# Edits to a helical minibinder against a Rhizobium DUF982 protein

The binder covered a largely helical face of a DUF982 domain-containing protein from Rhizobium. This surface combined a patch of aromatic and aliphatic side chains with several arginines and adjoining loops. Every structure and outcome described here was computed, and none was measured.

Target sequence: MGSVINVGFSLIWETPVVIHKGDFCTRAIDGPREALRYLQRDFGRRSGQLYWSAVYSCMMALRYRSAPELARKYFIIACGSARIDVD

Starting binder, 94 residues: DFEELLKRNGISGTIELLADFFEAIIDFEKYKKEKLKENANNLSEEDKKFISRMQEEKDFSFEALDLLKKLSSKHKEEVISLKESAIKKLKAVQ

Backbone model:
Amino acid sequence: MGSVINVGFSLIWETPVVIHKGDFCTRAIDGPREALRYLQRDFGRRSGQLYWSAVYSCMMALRYRSAPELARKYFIIACGSARIDVD
Amino acid sequence: DFEELLKRNGISGTIELLADFFEAIIDFEKYKKEKLKENANNLSEEDKKFISRMQEEKDFSFEALDLLKKLSSKHKEEVISLKESAIKKLKAVQ
Repeated sequence: MGSVINVGFSLIWETPVVIHKGDFCTRAIDGPREALRYLQRDFGRRSGQLYWSAVYSCMMALRYRSAPELARKYFIIACGSARIDVD
Repeated sequence: DFEELLKRNGISGTIELLADFFEAIIDFEKYKKEKLKENANNLSEEDKKFISRMQEEKDFSFEALDLLKKLSSKHKEEVISLKESAIKKLKAVQ
């Protein structure tokens, strides 16, 4: 399912990661490229193993077009470690 | 693996991807500099792993830019500009 959907210019995840602020959805991150940009621009603390694991896995998904759902998992974990509320 | 990246993204898409990669690489160099100032001789195994990983991506990204420069006269100035910008920013971290 996921690999067929992601033919072409950019990868997307089967289910986006939705970022909340309180009860409001503020952003939906739909793939490793948008996730990488979020990590670089909107993430408060850009340090630590979990942060760099998310960055690296997004880069690998983009470079190799492999394991995009692994990058999604690492992104969710990094968000949790930074106390960013995601679905 | 460059040829597969080019097939999947095209020349313009590959340039955009490499720009995103250089942003991550430059940010990591700032982090690395801070860690080396704190404890140059006692880096954690995790930090050593990420230093190696990000160095590989830096080398790949510069090699990819050199190849793109040869492939397209239309994009040549954009590629040169990106490479010069990345070099300048990496030097500024040092």

Each variant was built from the current lead, initially the starting binder, and compared with it. All edits were in the binder.

## 1. A24F

A24F was predicted to weaken binding greatly and was dropped. In helix 2, the alanine had only grazed target Q40, W52, V55 and M59, whereas the phenylalanine pressed against L36, L39, Q40, W52 and V55. Although binder D27 gained contact with target W52, binder D20 lost its backbone hydrogen bond to target Q40, E23 its salt bridge to target R41, and Y31 its contact with target S47. The ring was probably too bulky to fit without displacing its neighbors.

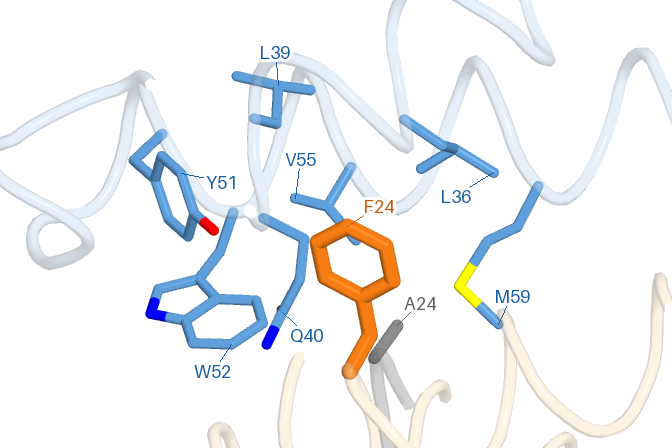
A24F near target L36, L39, Q40, W52 and V55, with the old side chain in gray, the new one in orange and target residues in blue. In every panel, a dashed line is a polar contact in that particular model; the text counts only contacts that most of the models share.

## 2. D20E

D20E underperformed in silico and was not kept. Both acids, in helix 2, formed salt bridges with target R33 and R37 and a backbone hydrogen bond to Q40, so the contacts did not explain the result. The shorter aspartate may have held its charge in place with less flexibility to lose.

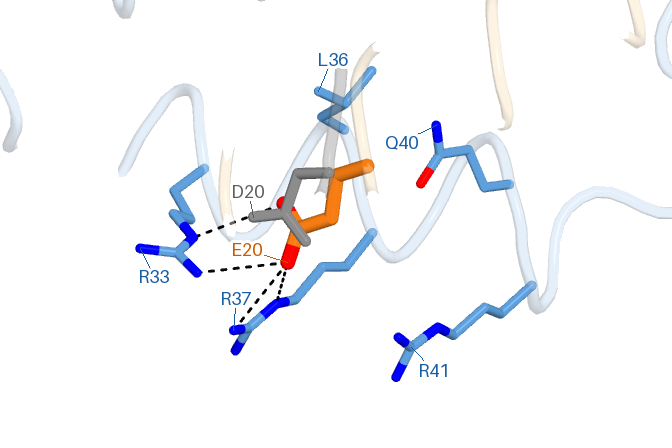
D20E with target R33, L36, R37, Q40 and R41.

## 3. R8Q

With R8Q, predicted affinity was essentially unchanged, and the current lead stayed. The helix 1 arginine had hydrogen-bonded to the backbone of target R63 while resting against the like-charged R65. Glutamine removed that charge and hydrogen-bonded to target R65 instead. The gain and loss may have canceled.

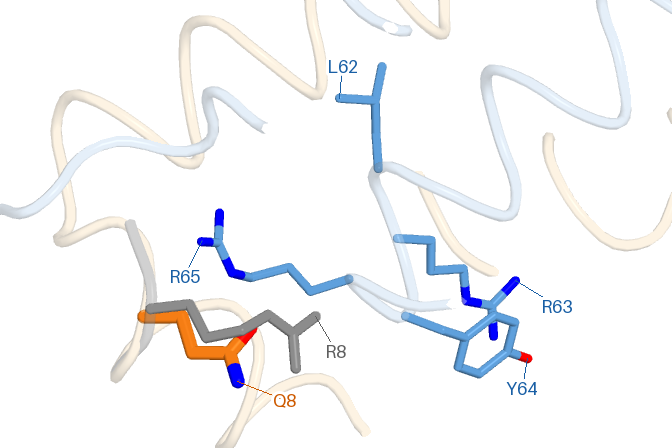
R8Q with target L62, R63, Y64 and R65.

## 4. L17I

L17I outperformed the starting binder in silico and became the current lead. Leucine, in helix 2, had rested on target L62, while the β-branched isoleucine lay against R33, whose hydrocarbon stem can accept a nonpolar partner. Binder E4 gained contact with target Y64, and binder E57 with target Y56. Binder R8 lost its hydrogen bond to target R63 but also left the like-charged R65. The benefit may thus have come from a resettling of the wider interface.

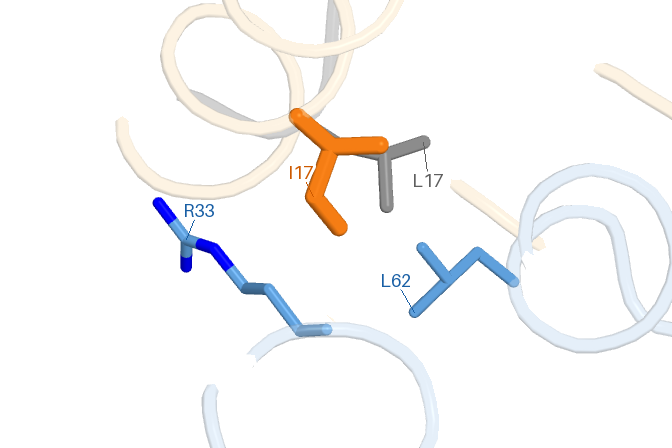
L17I with target R33 and L62.

## 5. N9R, D20E, Y31L, R53K

Predicted affinity fell sharply with N9R, D20E, Y31L and R53K, and the variant was discarded. No reliable pose emerged, so its contacts could not be assessed. In the current lead, binder N9 had skimmed target F9 and Y64, D20 had paired with target R33 and R37, Y31 had covered target S47 and W52, and R53 had leaned on target Y56. D20E had been unfavorable alone, but its share of this loss was unknown.

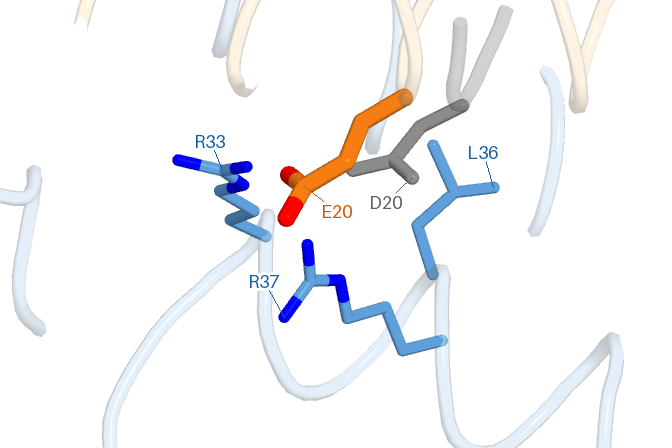
D20E with target R33, L36 and R37, the variant being laid onto the earlier design's pose.

## 6. L5I, K7E, E46P, F60H

The combination of L5I, K7E, E46P and F60H was predicted to weaken binding and was set aside. In helix 1, the new isoleucine reached target R63, while the glutamate found no steady partner. In helix 3, proline preserved contact with target Q49, but histidine only brushed R63, where phenylalanine had packed. Binder E4 and R8 left target Y64, R8 returned to the like-charged target R65, and binder E57 left target Y56. Undoing rearrangements that had accompanied L17I may have contributed.

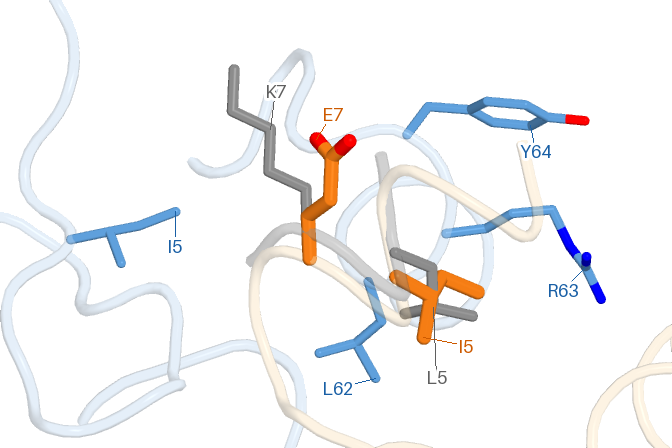
Binder edits L5I and K7E with target I5, L62, R63 and Y64.

## 7. E16D, E46D, F50M, E57V

Predicted affinity rose with E16D, E46D, F50M and E57V, and all four were carried into the current lead. In helix 2, D16 gave up the glutamate's salt bridge to target R33. In helix 3, D46 added a backbone hydrogen bond to target Q49, and M50 maintained packing on target W52 and S53. V57 kept target Y56 and M59 as partners, a plausible setting for a nonpolar side chain, but lost M60 and the salt bridge to R63.

Binder E56 took over that salt bridge, while binder Y31 and D47 gained hydrogen bonds to the target G48 backbone and Q49, respectively. No single edit could be credited.

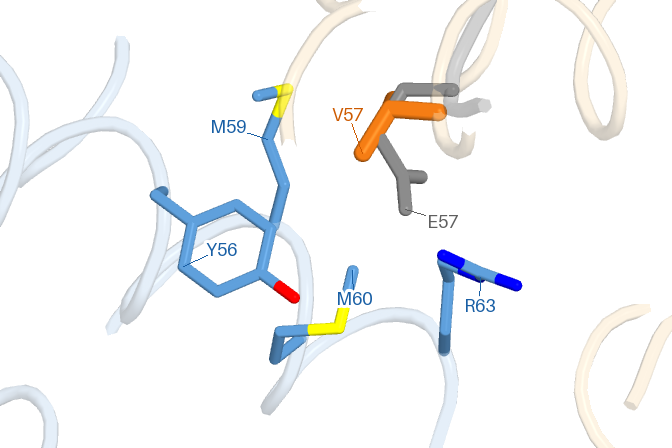
E57V with target Y56, M59, M60 and R63.

## 8. D47N

D47N underperformed in silico, so aspartate was retained. Both residues hydrogen-bonded from helix 3 to target Q49, but the neighboring D46 lost its backbone bond to that glutamine. Binder E4 and R8 also left target Y64, while R8 met target R65 and binder M50 met target Y56. Losing a negative charge opposite an arginine-rich face may have mattered, although D47 had formed no salt bridge with it.

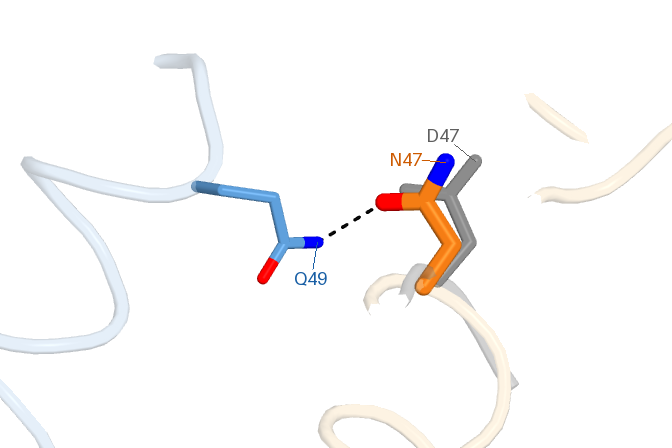
D47N with target Q49.

## 9. D16E, I17E, D20T, E23R

Together, D16E, I17E, D20T and E23R, all in helix 2, were predicted to weaken binding substantially and were dropped. Binder E16 and E17 gained salt bridges to target R37 and R33, respectively. However, T20 touched target L36 and lost the aspartate's bridges to R33, R37 and R41, while R23 placed a positive charge beside target R41. The pose shifted, separating binder F21 from target L36 and binder E4 and R8 from target Y64. The new acids apparently could not compensate for those removed.

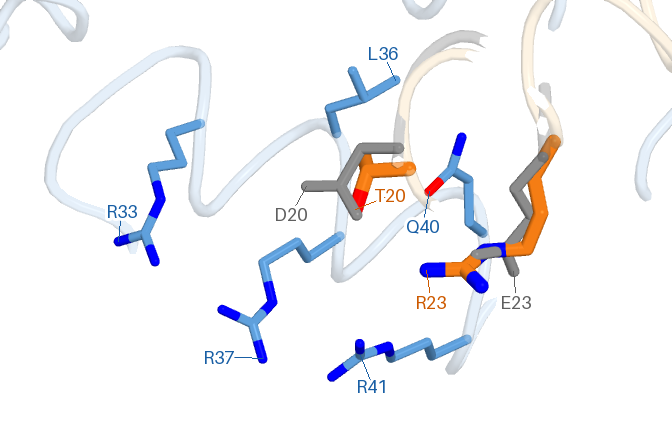
D20T and E23R with target R33, L36, R37, Q40 and R41.

## 10. E56G

E56G lowered predicted affinity and was not adopted. Glycine lost the salt bridge from helix 3 to target R63, although binder R8 gained a hydrogen bond to the target L62 backbone. The missing charge pair was a likely cause, and glycine also tends to destabilize helices.

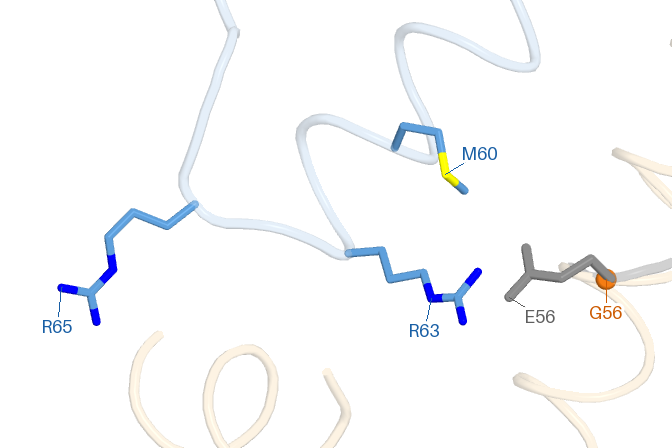
E56G with target M60, R63 and R65.

## 11. E23S

E23S was predicted to weaken binding, leaving the current lead in place. Glutamate had lain along target Q40 and paired with R41, whereas the short, neutral serine scarcely reached Q40. Binder D20 also lost its bridge to target R41, suggesting that the two acids engaged this arginine together.

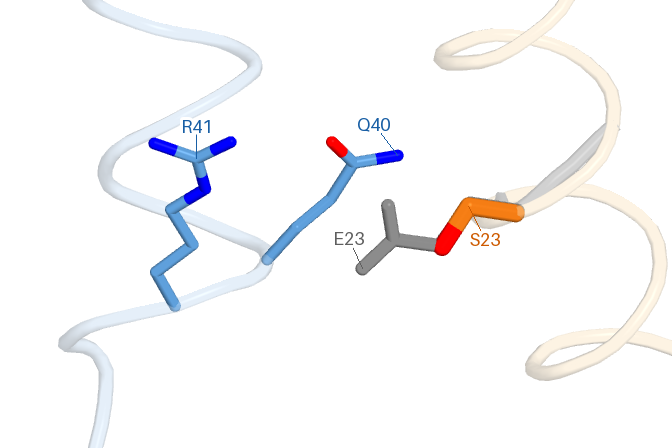
E23S with target Q40 and R41.

## 12. E4Q, D16N, D27M, F28Q

The variant carrying E4Q, D16N, D27M and F28Q underperformed by a wide margin in silico and was discarded. It could not be placed confidently on the target. Previously, binder E4 had rested on target Y64, D16 had grazed target R33, D27 had paired with target R46, and F28 had packed against target W52. Removing three acids and an aromatic ring plausibly cost both electrostatic attraction and nonpolar packing.

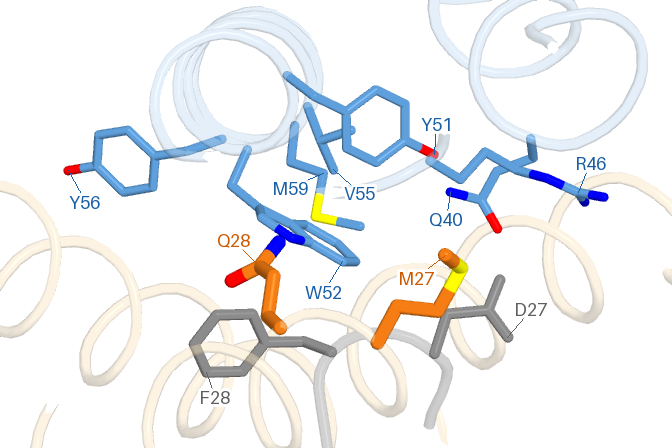
D27M and F28Q with target Q40, R46, W52, V55 and M59.

## 13. N9H, I17Q, A24H, M50Y

N9H, I17Q, A24H and M50Y brought a steep fall in predicted affinity, and none was kept. The modelled pose was too uncertain to interpret. In the current lead, binder N9 had sat lightly against target G8, F9 and Y64, with I17 on target R33, A24 on target M59, and M50 on target W52 and S53. Crowding at position 24 would fit the A24F result, but was not isolated here.

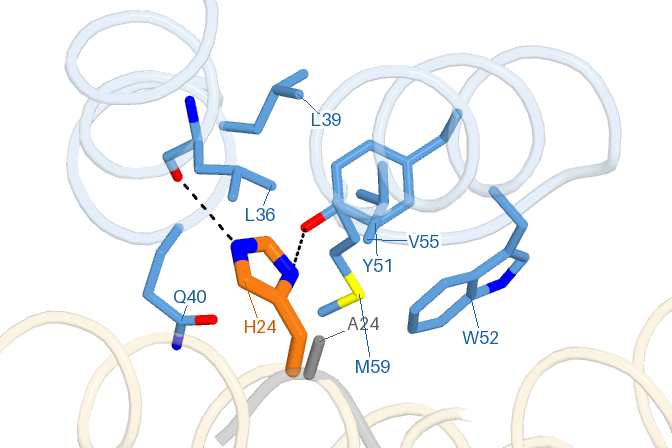
A24H with target L36, L39, Q40, W52, V55 and M59.

## 14. F60W

F60W performed on a par with the current lead in silico, and phenylalanine was retained. Either ring, in helix 3, lay against target R63, as aromatic faces often do with arginine. The larger indole appeared to fit without adding anything useful.

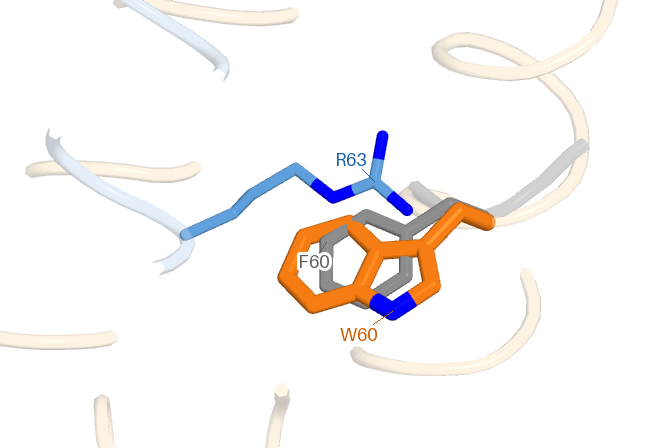
F60W with target R63.

## 15. D1Y, D20T, E23N, E56F

Predicted affinity fell with D1Y, D20T, E23N and E56F, and the set was dropped. At the binder's N terminus, tyrosine kept contact with target R65 but lost R63. T20 and N23 gave up their predecessors' salt bridges to the target R33, R37 and R41 cluster, and F56 replaced the bridge to target R63 with packing alone. Binder D16 picked up target R33 and R37, apparently too little to offset the loss of four acids.

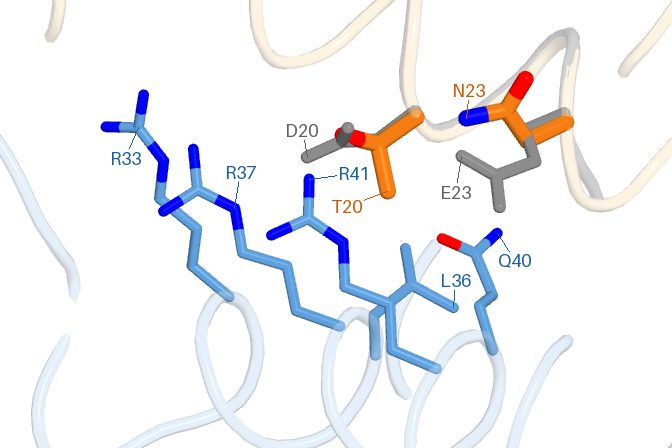
D20T and E23N with target R33, L36, R37, Q40 and R41.

## 16. I17R, F21L, E56K, F60H

The current lead outperformed the I17R, F21L, E56K and F60H variant in silico and was retained. Binder R17 touched target L62 but sat beside the like-charged R33. L21 kept target M59, L62 and R63 but lost L36. K56 found no stable partner in place of target R63, and H60 traded packing on that arginine for a hydrogen bond to target Y64. Binder D20 also lost its bridge to target R41. Added positive charge and reduced aromatic packing may both have contributed.

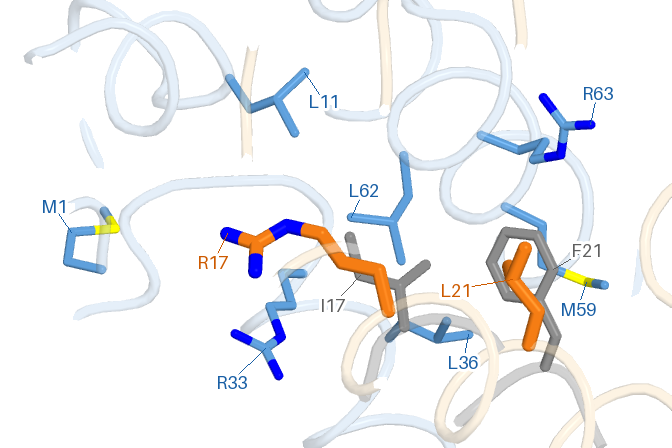
F21L and I17R with target R33, L36, M59, L62 and R63.

## 17. E4L, I17L, F21H, E23W

E4L, I17L, F21H and E23W were together predicted to weaken binding severely and were not kept. Binder L4 and R8 no longer held target Y64, although binder D1 hydrogen-bonded to it, and L17 returned from target R33 to L62. Of the phenylalanine's partners, target L36, M59, L62 and R63, H21 retained only M59. W23 touched target Q40 but could not form the salt bridge to R41. Placing a polar ring in the nonpolar patch was a plausible, though unisolated, part of the cost.

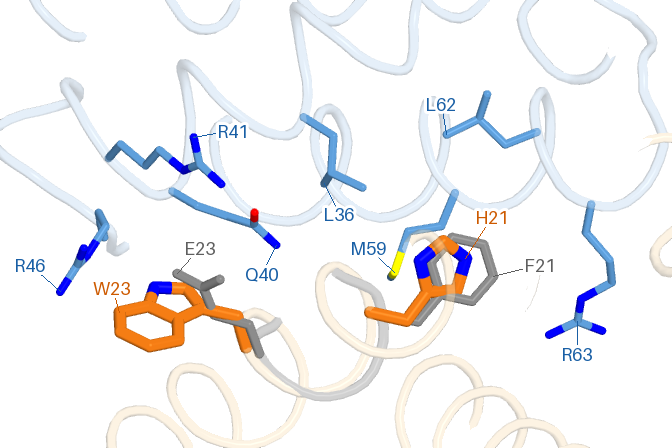
F21H and E23W with target L36, Q40, R41, M59, L62 and R63.

## The final design

Variant 7 was the best overall, carrying E16D, L17I, E46D, F50M and E57V. It far outperformed the starting binder in silico, and its interface was predicted with confidence.

Final sequence: DFEELLKRNGISGTIDILADFFEAIIDFEKYKKEKLKENANNLSEDDKKMISRMQEVKDFSFEALDLLKKLSSKHKEEVISLKESAIKKLKAVQ

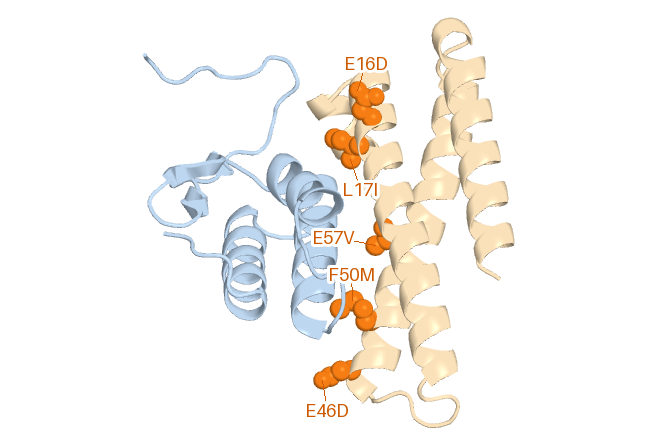
The final complex, with the target in pale blue, the binder in pale orange and side chains that differ from the start as orange spheres.

## What the predictions favored

The predictions favored acids opposite the target's arginines: binder D20 facing target R33, R37 and R41, E23 facing target R41, and E56 facing target R63. Single edits supported each, and position 20 preferred aspartate to glutamate. Binder D47, beside target Q49, was likewise preferred to its neutral amide. Binder D27 paired with target R46 but was never tested alone.

Between these charges, the favored design placed nonpolar side chains. Position 17 preferred isoleucine to leucine, and position 24 a small alanine to phenylalanine, while position 60 accepted phenylalanine or tryptophan against target R63. Binder F21 spanned target L36, M59, L62 and R63, binder F28, Y31 and M50 surrounded target W52, and binder V57 lay on target Y56 and M59, although these roles rested on contacts and combined edits.

The predictions argued against bulk at position 24, against removing the acids that held the arginines and, on the weaker evidence of combined edits, against positive charge at 17, 23 or 56 and polar replacements for F21 or F28.